# A nanobody against a nuclear transport factor 2 family protein

The starting design is a 112-residue nanobody (VHH) that uses all three CDR loops to sit against a nuclear transport factor 2 family protein from an Actinomycetes bacterium. The structures and binding outcomes here are all predictions, with no experimental measurements behind them.

Target sequence, possibly one domain of the protein: MFGVMNADAAARRWIDAWSRSWRELDADLLQPIYTPETVHRSHPFREPGNPIDYARWALAEEEGEPEVWMGEPVVAGDRAAIEWWAVVTENGKEVSLAGTSIVRFGADGRAVEQTDYWGHAEGSIRPFKGWGQTPSGSGPTPAP

Starting design: EVQLVESGGGLVQAGGSLRLSCVASGIFVEFNRLAWYRQPPGNERDWVATIYLVSTKYADSVKGRFTVSRDNAKNTLYLQMNSLEPEDTATYYCWDDDNKIWGQGTLVTVSS

Predicted starting complex, target first:
Amino acid sequence: MFGVMNADAAARRWIDAWSRSWRELDADLLQPIYTPETVHRSHPFREPGNPIDYARWALAEEEGEPEVWMGEPVVAGDRAAIEWWAVVTENGKEVSLAGTSIVRFGADGRAVEQTDYWGHAEGSIRPFKGWGQTPSGSGPTPAP
Amino acid sequence: EVQLVESGGGLVQAGGSLRLSCVASGIFVEFNRLAWYRQPPGNERDWVATIYLVSTKYADSVKGRFTVSRDNAKNTLYLQMNSLEPEDTATYYCWDDDNKIWGQGTLVTVSS
């Protein structure tokens, strides 16, 4: 009931917050989508921690204007899988990041658990055609 | 559990070379922001070099002489130190910035 509709809305709030936070290099924009108790693994092989602290750490070395793409969320129950892609500059070198965040939402739509799965490549690699779209191809992808 | 174990320190004459190793467990070196620091006798720990993803950075005092690298298959971080000088004498530590964990250190002594 409310969990299904809430998770889709919660995922889109998460997408909006992260899109802004990353592009503006401002981790404080993430405050509304997390709780003090949120358990976040920024990679499955990393220890859990606070997602806002992680974002401050991760964005601190990024330069200029990061390019960020978010895919259409895939929702099941109170969880969403959200694909993302970024091209960032760190210490004068471009790096491409692409991954998926698995997020479980609480009743109020804030993330209670999150694990990020991602890889990286040297240089500026942008999303391939059709990346992040709904399988039916009906929804427009905001970028590129 | 995250654990970092340094090795490769020792006594070397000025102008010589050493390679330090830091074997990691509980993380994968490919994905973590990893660094070398050094603590000269009677001084505080000083940053030496950092490696993260495709990026490397070095303190001015070691640029051109030291190289940080990693071997993902061995889950090991390296510091290649060339053209060593007496002021490079220190205990060298590896550091995992993701988890805020230090290794136990390895002593490098550079004699004139």

Residues are numbered sequentially along each chain, without an antibody numbering scheme. CDR1 lies against the target loop bearing His43, Phe45 and Arg46 and reaches the strand residues Trp118 and His120. CDR2 stretches from those strands to the target's Asn91 and Glu61. All three CDRs meet at Trp57, on a target helix.

Each mutant is built from, and compared with, the best design so far, called the incumbent.

## CDR3 and CDR1 along the target's Arg46 loop

D98E lengthens the binder's Asp98, a CDR3 residue that rests against the target's Arg46 and Trp57 and forms a salt bridge with the arginine. Computed against the incumbent, the mutation is flat for binding. Glu98 keeps the same contacts, so the salt bridge seems to tolerate an extra methylene. Asp98 stays.

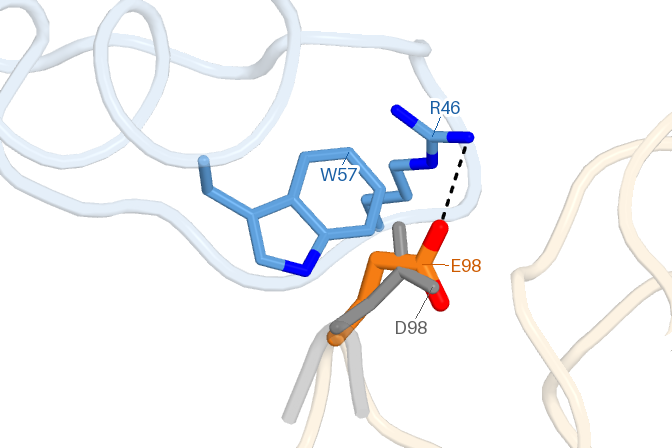
D98E beside the target's Arg46 and Trp57, with the old side chain in gray, the new one in orange and target residues in blue. These views use one predicted model apiece and draw its polar contacts as dashes; the description keeps to bonds found in a majority of the models.

F31L replaces the binder's Phe31, in CDR1, which lies against the target's His43, Trp118 and His120 and hydrogen-bonds to Arg46 through its backbone. The likely effect is that binding gets neither stronger nor weaker. Leu31 keeps His43 and the hydrogen bond but no longer reaches Trp118 or His120, suggesting that the ring gains little from them. The incumbent is unchanged.

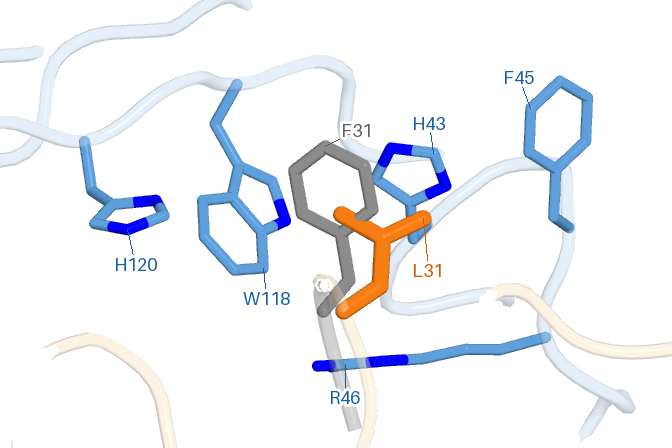
F31L with the target's His43, Phe45, Arg46, Trp118 and His120.

D97I puts a hydrophobic side chain in place of CDR3's Asp97, which hydrogen-bonds to the target's Trp57. In this mutant, predicted binding is preserved. Ile97 leans on the tryptophan instead, perhaps trading a polar contact for a nonpolar one of similar worth. Asp97 is retained.

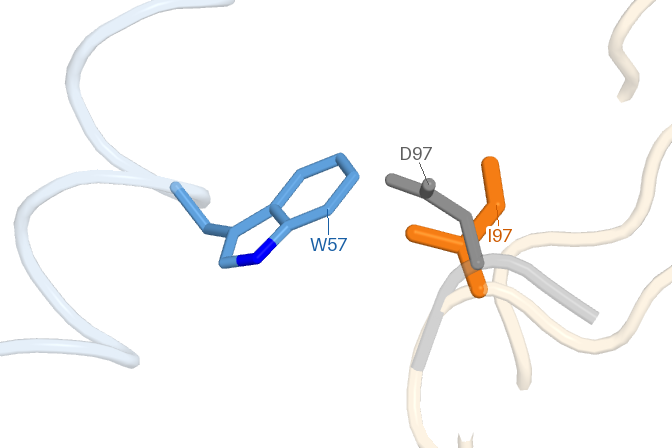
D97I next to the target's Trp57.

## The strands and helix facing CDR1 and CDR2

G26W, L53W and K57E come together. In CDR1, Gly26 only grazes the target's Phe45. In CDR2, Leu53 sits against the target's Trp118 and His120, while Lys57 pairs with Glu61 and touches Asn91. The variant is predicted to lose a great deal of affinity and is dropped. It has no reliable modelled pose. Tryptophan may crowd the strands, and Glu57 would face a like charge, but no single mutation can be blamed.

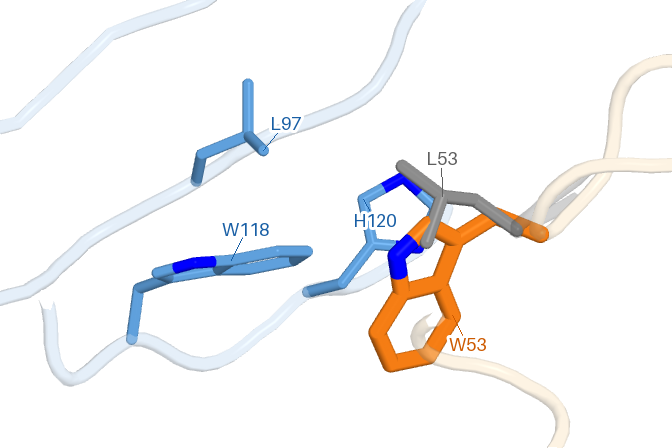
L53W with the target's Leu97, Trp118 and His120.

F31S removes the binder's Phe31 ring from its place against the target's His43, Trp118 and His120. Once it is made, the modelled interaction is preserved. Ser31 keeps only the backbone hydrogen bond to Arg46, while the binder's Leu53 picks up the target's Val95. The backbone may be what anchors position 31, or the new contact may compensate. The incumbent stands.

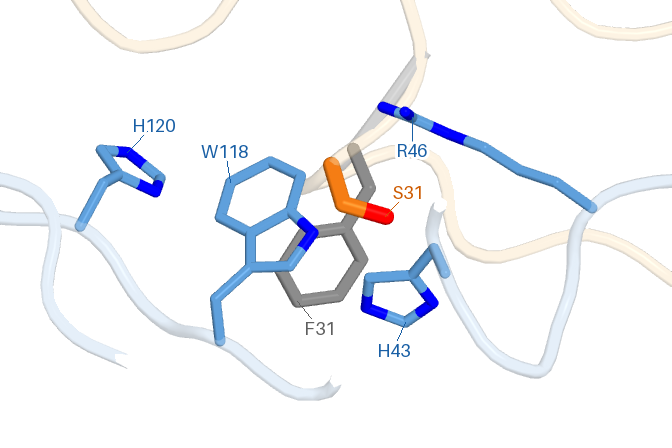
F31S with the target's His43, Arg46, Trp118 and His120.

Y52D swaps CDR2's Tyr52, which rests on the target's Trp57 and Glu90, for a short acid. The variant is predicted to be a worse binder than the incumbent, so Tyr52 stays. Its placement on the target becomes uncertain. Aspartate probably gives up aromatic packing while bringing a negative charge near Glu90.

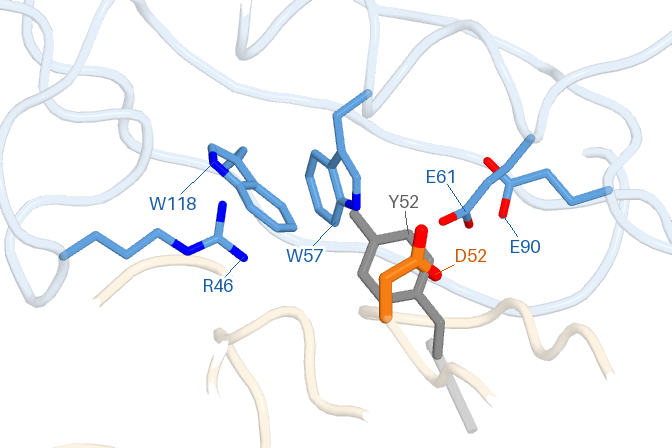
Y52D among the target's Arg46, Trp57, Glu61, Glu90 and Trp118.

L53I exchanges the binder's Leu53, which lies on the target's Trp118 and His120, for its isomer. The computed result is negative for binding, and Leu53 is kept. No dependable pose emerges. Isoleucine branches closer to the backbone, so a plausible reading is that this spot needs a particular shape as well as hydrophobicity.

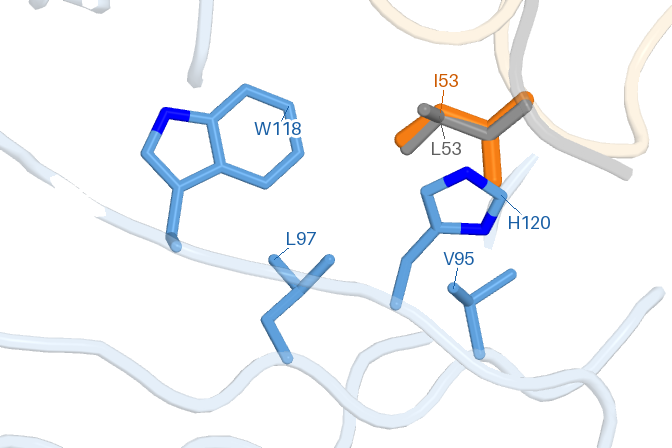
L53I with the target's Val95, Leu97, Trp118 and His120.

N32P, R33N and Y52E combine changes in CDR1 and CDR2. The binder's Asn32 brushes the target's Arg46, Arg33 lies against Trp57, and Tyr52 touches Trp57 and Glu90. The likely effect is that binding gets much weaker, and the mutant is discarded. Its position cannot be modelled with confidence. Removing long side chains from around Trp57 may be costly, and proline may distort CDR1, but these effects cannot be separated.

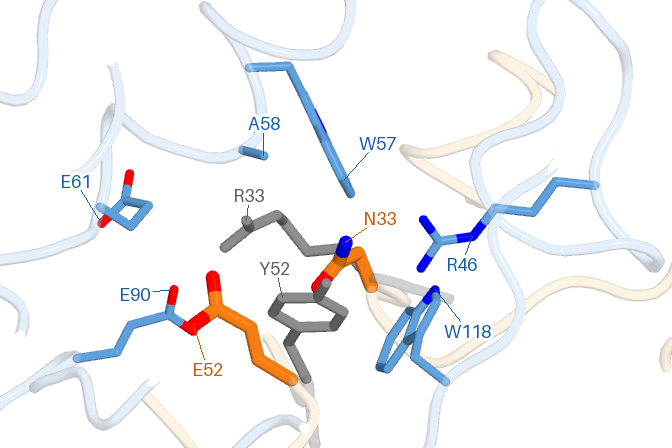
Y52E and R33N, laid onto the earlier design's pose, with the target's Arg46, Trp57, Ala58, Glu61, Glu90 and Trp118.

S55R enlarges CDR2's Ser55, which makes only glancing contact with the target's Glu90 and Asn91. Predicted binding is diminished, so Ser55 remains. The mutant gives no trustworthy pose. Although a positive charge might seem to suit Glu90, there may be too little room for arginine here.

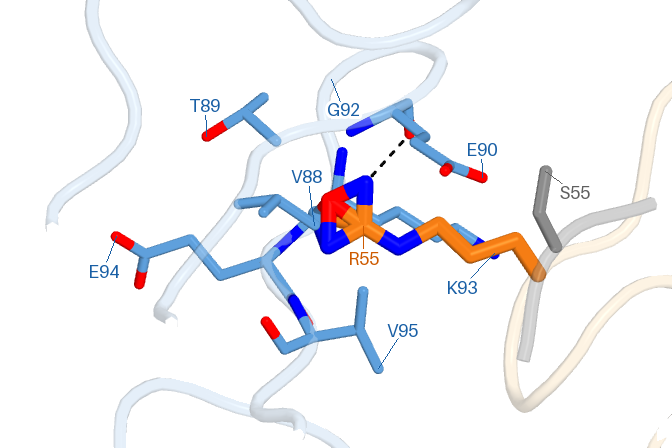
S55R beside target residues Val88, Thr89, Glu90, Gly92, Lys93, Glu94 and Val95.

R33M replaces the binder's Arg33, which lies on the target's Trp57, with a long but uncharged side chain. The variant is expected to lose affinity and is set aside. Its binding geometry is unresolved. Length alone appears insufficient: arginine's charged group can interact with an aromatic ring and would complement the target's nearby Glu61 and Glu90.

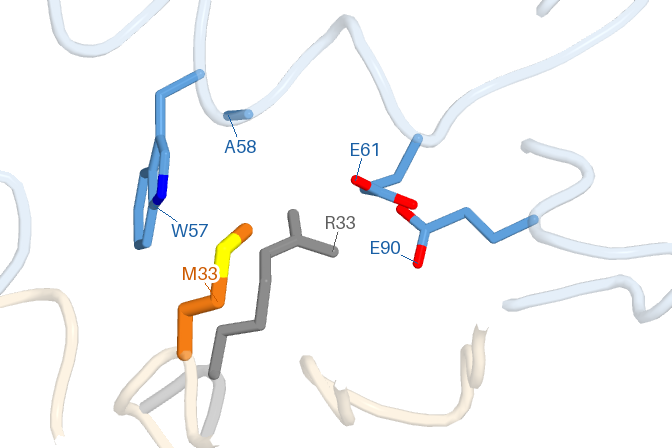
R33M with the target's Trp57, Ala58, Glu61 and Glu90.

## CDR1 beside the target's His43, Phe45 and Arg46

N32S shortens the binder's Asn32, which is just within reach of the target's Arg46. Once it is made, the predicted interaction matches the incumbent's. Ser32 has no persistent contact with the target, suggesting that the asparagine contributes little. The starting design remains the incumbent.

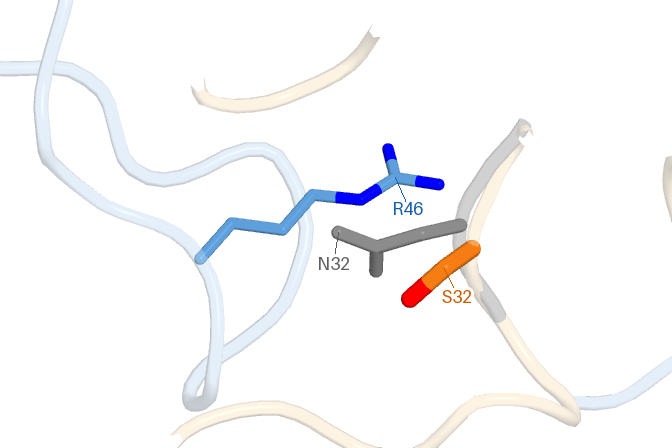
N32S near the target's Arg46.

F31I puts a β-branched residue in place of the binder's Phe31, the ring that contacts the target's His43, Trp118 and His120. This variant is predicted to be a better binder and becomes the incumbent. Ile31 touches His43 and keeps the backbone hydrogen bond to Arg46. Leucine does the same without any gain, so the contacts do not explain the difference. Branching near the backbone may help to steady CDR1.

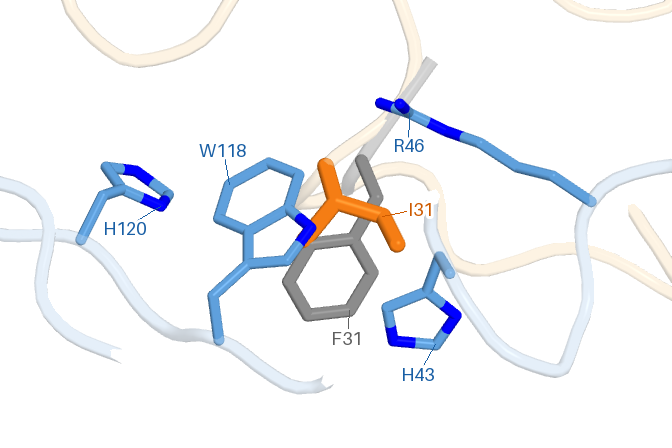
F31I with the target's His43, Arg46, Trp118 and His120.

F28V shrinks CDR1's Phe28, which sits against the target's Phe45. Computed against the incumbent carrying Ile31, it is positive for binding and is carried forward. Val28 still touches Phe45, so no new partner accounts for the gain. A compact hydrophobic group may simply fit this loop more comfortably than a ring.

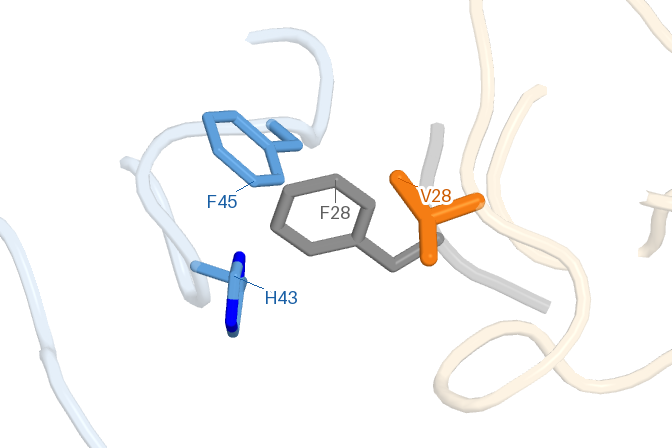
F28V beside the target's His43 and Phe45.

## Across the CDRs, around the target's Trp57

N32S, T56Y and D98Y alter one residue in each CDR. The binder's Asn32 skims the target's Arg46, Thr56 hydrogen-bonds through its backbone to Asn91, and Asp98 touches Trp57 and forms the salt bridge with Arg46. The likely effect is that binding gets much stronger, and this mutant becomes the incumbent.

Ser32 again has no lasting contact, and Tyr56 keeps the backbone bond to Asn91. Tyr98 gives up the salt bridge, settles against the target's Glu47 and Trp57, and hydrogen-bonds to the Glu47 backbone. The binder's Arg33 gains a hydrogen bond to the Trp57 backbone, while its Glu30 and Asn99 lose contact with the target's His120 and Glu47, respectively. A ring bridging the target's loop and helix is an appealing explanation, and N32S alone was neutral earlier, but neither tyrosine is tested separately.

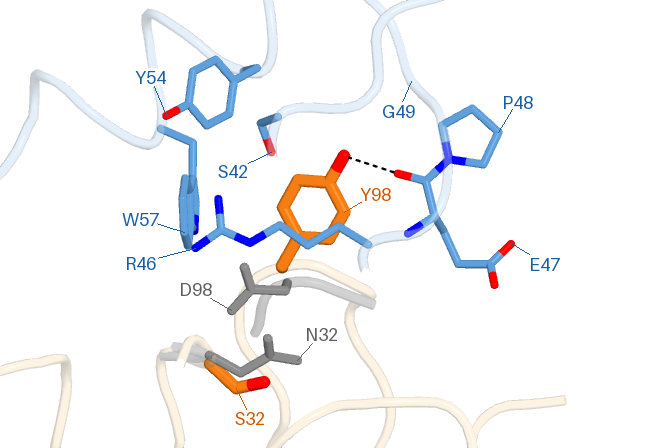
D98Y and N32S with the target's Ser42, Arg46, Glu47, Pro48, Gly49, Tyr54 and Trp57.

I31Y, R33N and K100Y change CDR1 and CDR3. In the incumbent, Ile31 lies against the target's His43 and Arg46, with its backbone bonded to the latter. Arg33 rests on the target's Trp57, hydrogen-bonds to its backbone and forms a salt bridge with Glu90. Lys100 has no stable target contact. Predicted binding is greatly diminished, and the incumbent is kept. The mutant cannot be placed reliably. Losing Arg33 is a plausible cause, given R33M, though either tyrosine could also contribute.

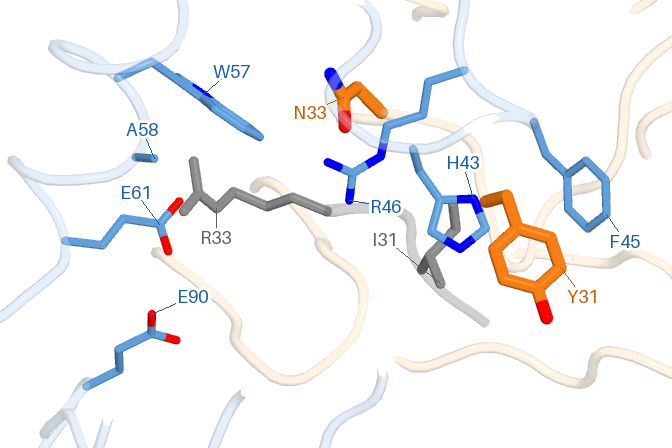
I31Y and R33N with the target's His43, Phe45, Arg46, Trp57, Ala58, Glu61 and Glu90.

## The whole interface

The best design carries F28V, F31I, N32S, T56Y and D98Y. It has a confidently modelled interface and is predicted to bind far better than the starting design.

Final design: EVQLVESGGGLVQAGGSLRLSCVASGIVVEISRLAWYRQPPGNERDWVATIYLVSYKYADSVKGRFTVSRDNAKNTLYLQMNSLEPEDTATYYCWDDYNKIWGQGTLVTVSS

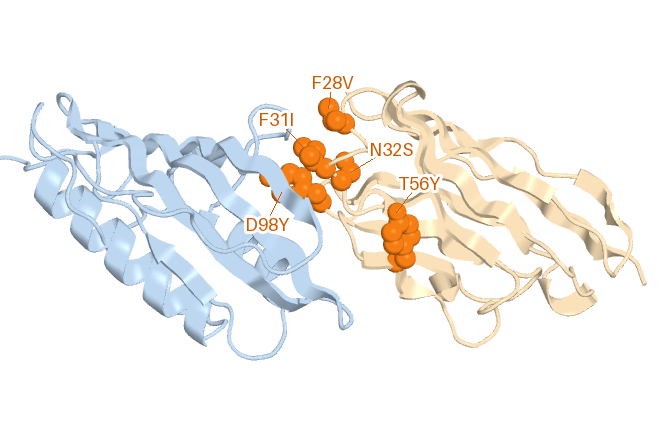
The final complex, with the target in pale blue, the binder in pale orange and side chains that differ from the start as orange spheres.

The predictions favor a binder that surrounds the target's Trp57. Keep arginine at binder position 33, where it also pairs with Glu90, and tyrosine at 52, which in the final model also hydrogen-bonds to Arg46. Position 97 accepts aspartate or isoleucine. Tyrosines at 56 and 98 are favored as part of a set with Ser32, and the salt bridge from 98 appears dispensable in that setting.

Along the target's His43 to Arg46 loop, the models prefer compact, β-branched hydrophobic residues: valine at 28 and isoleucine at 31, with the backbone bond to Arg46 intact. Against the strands, they favor leucine at 53 and serine at 55. Val54, on the target's Val95 and Glu122, and Lys57, paired with Glu61, also remain in the interface, though neither is tested alone.

The changes to avoid, by these predictions, are removing the charge at 33, putting an acid at 52, reshaping Leu53 and placing arginine at 55.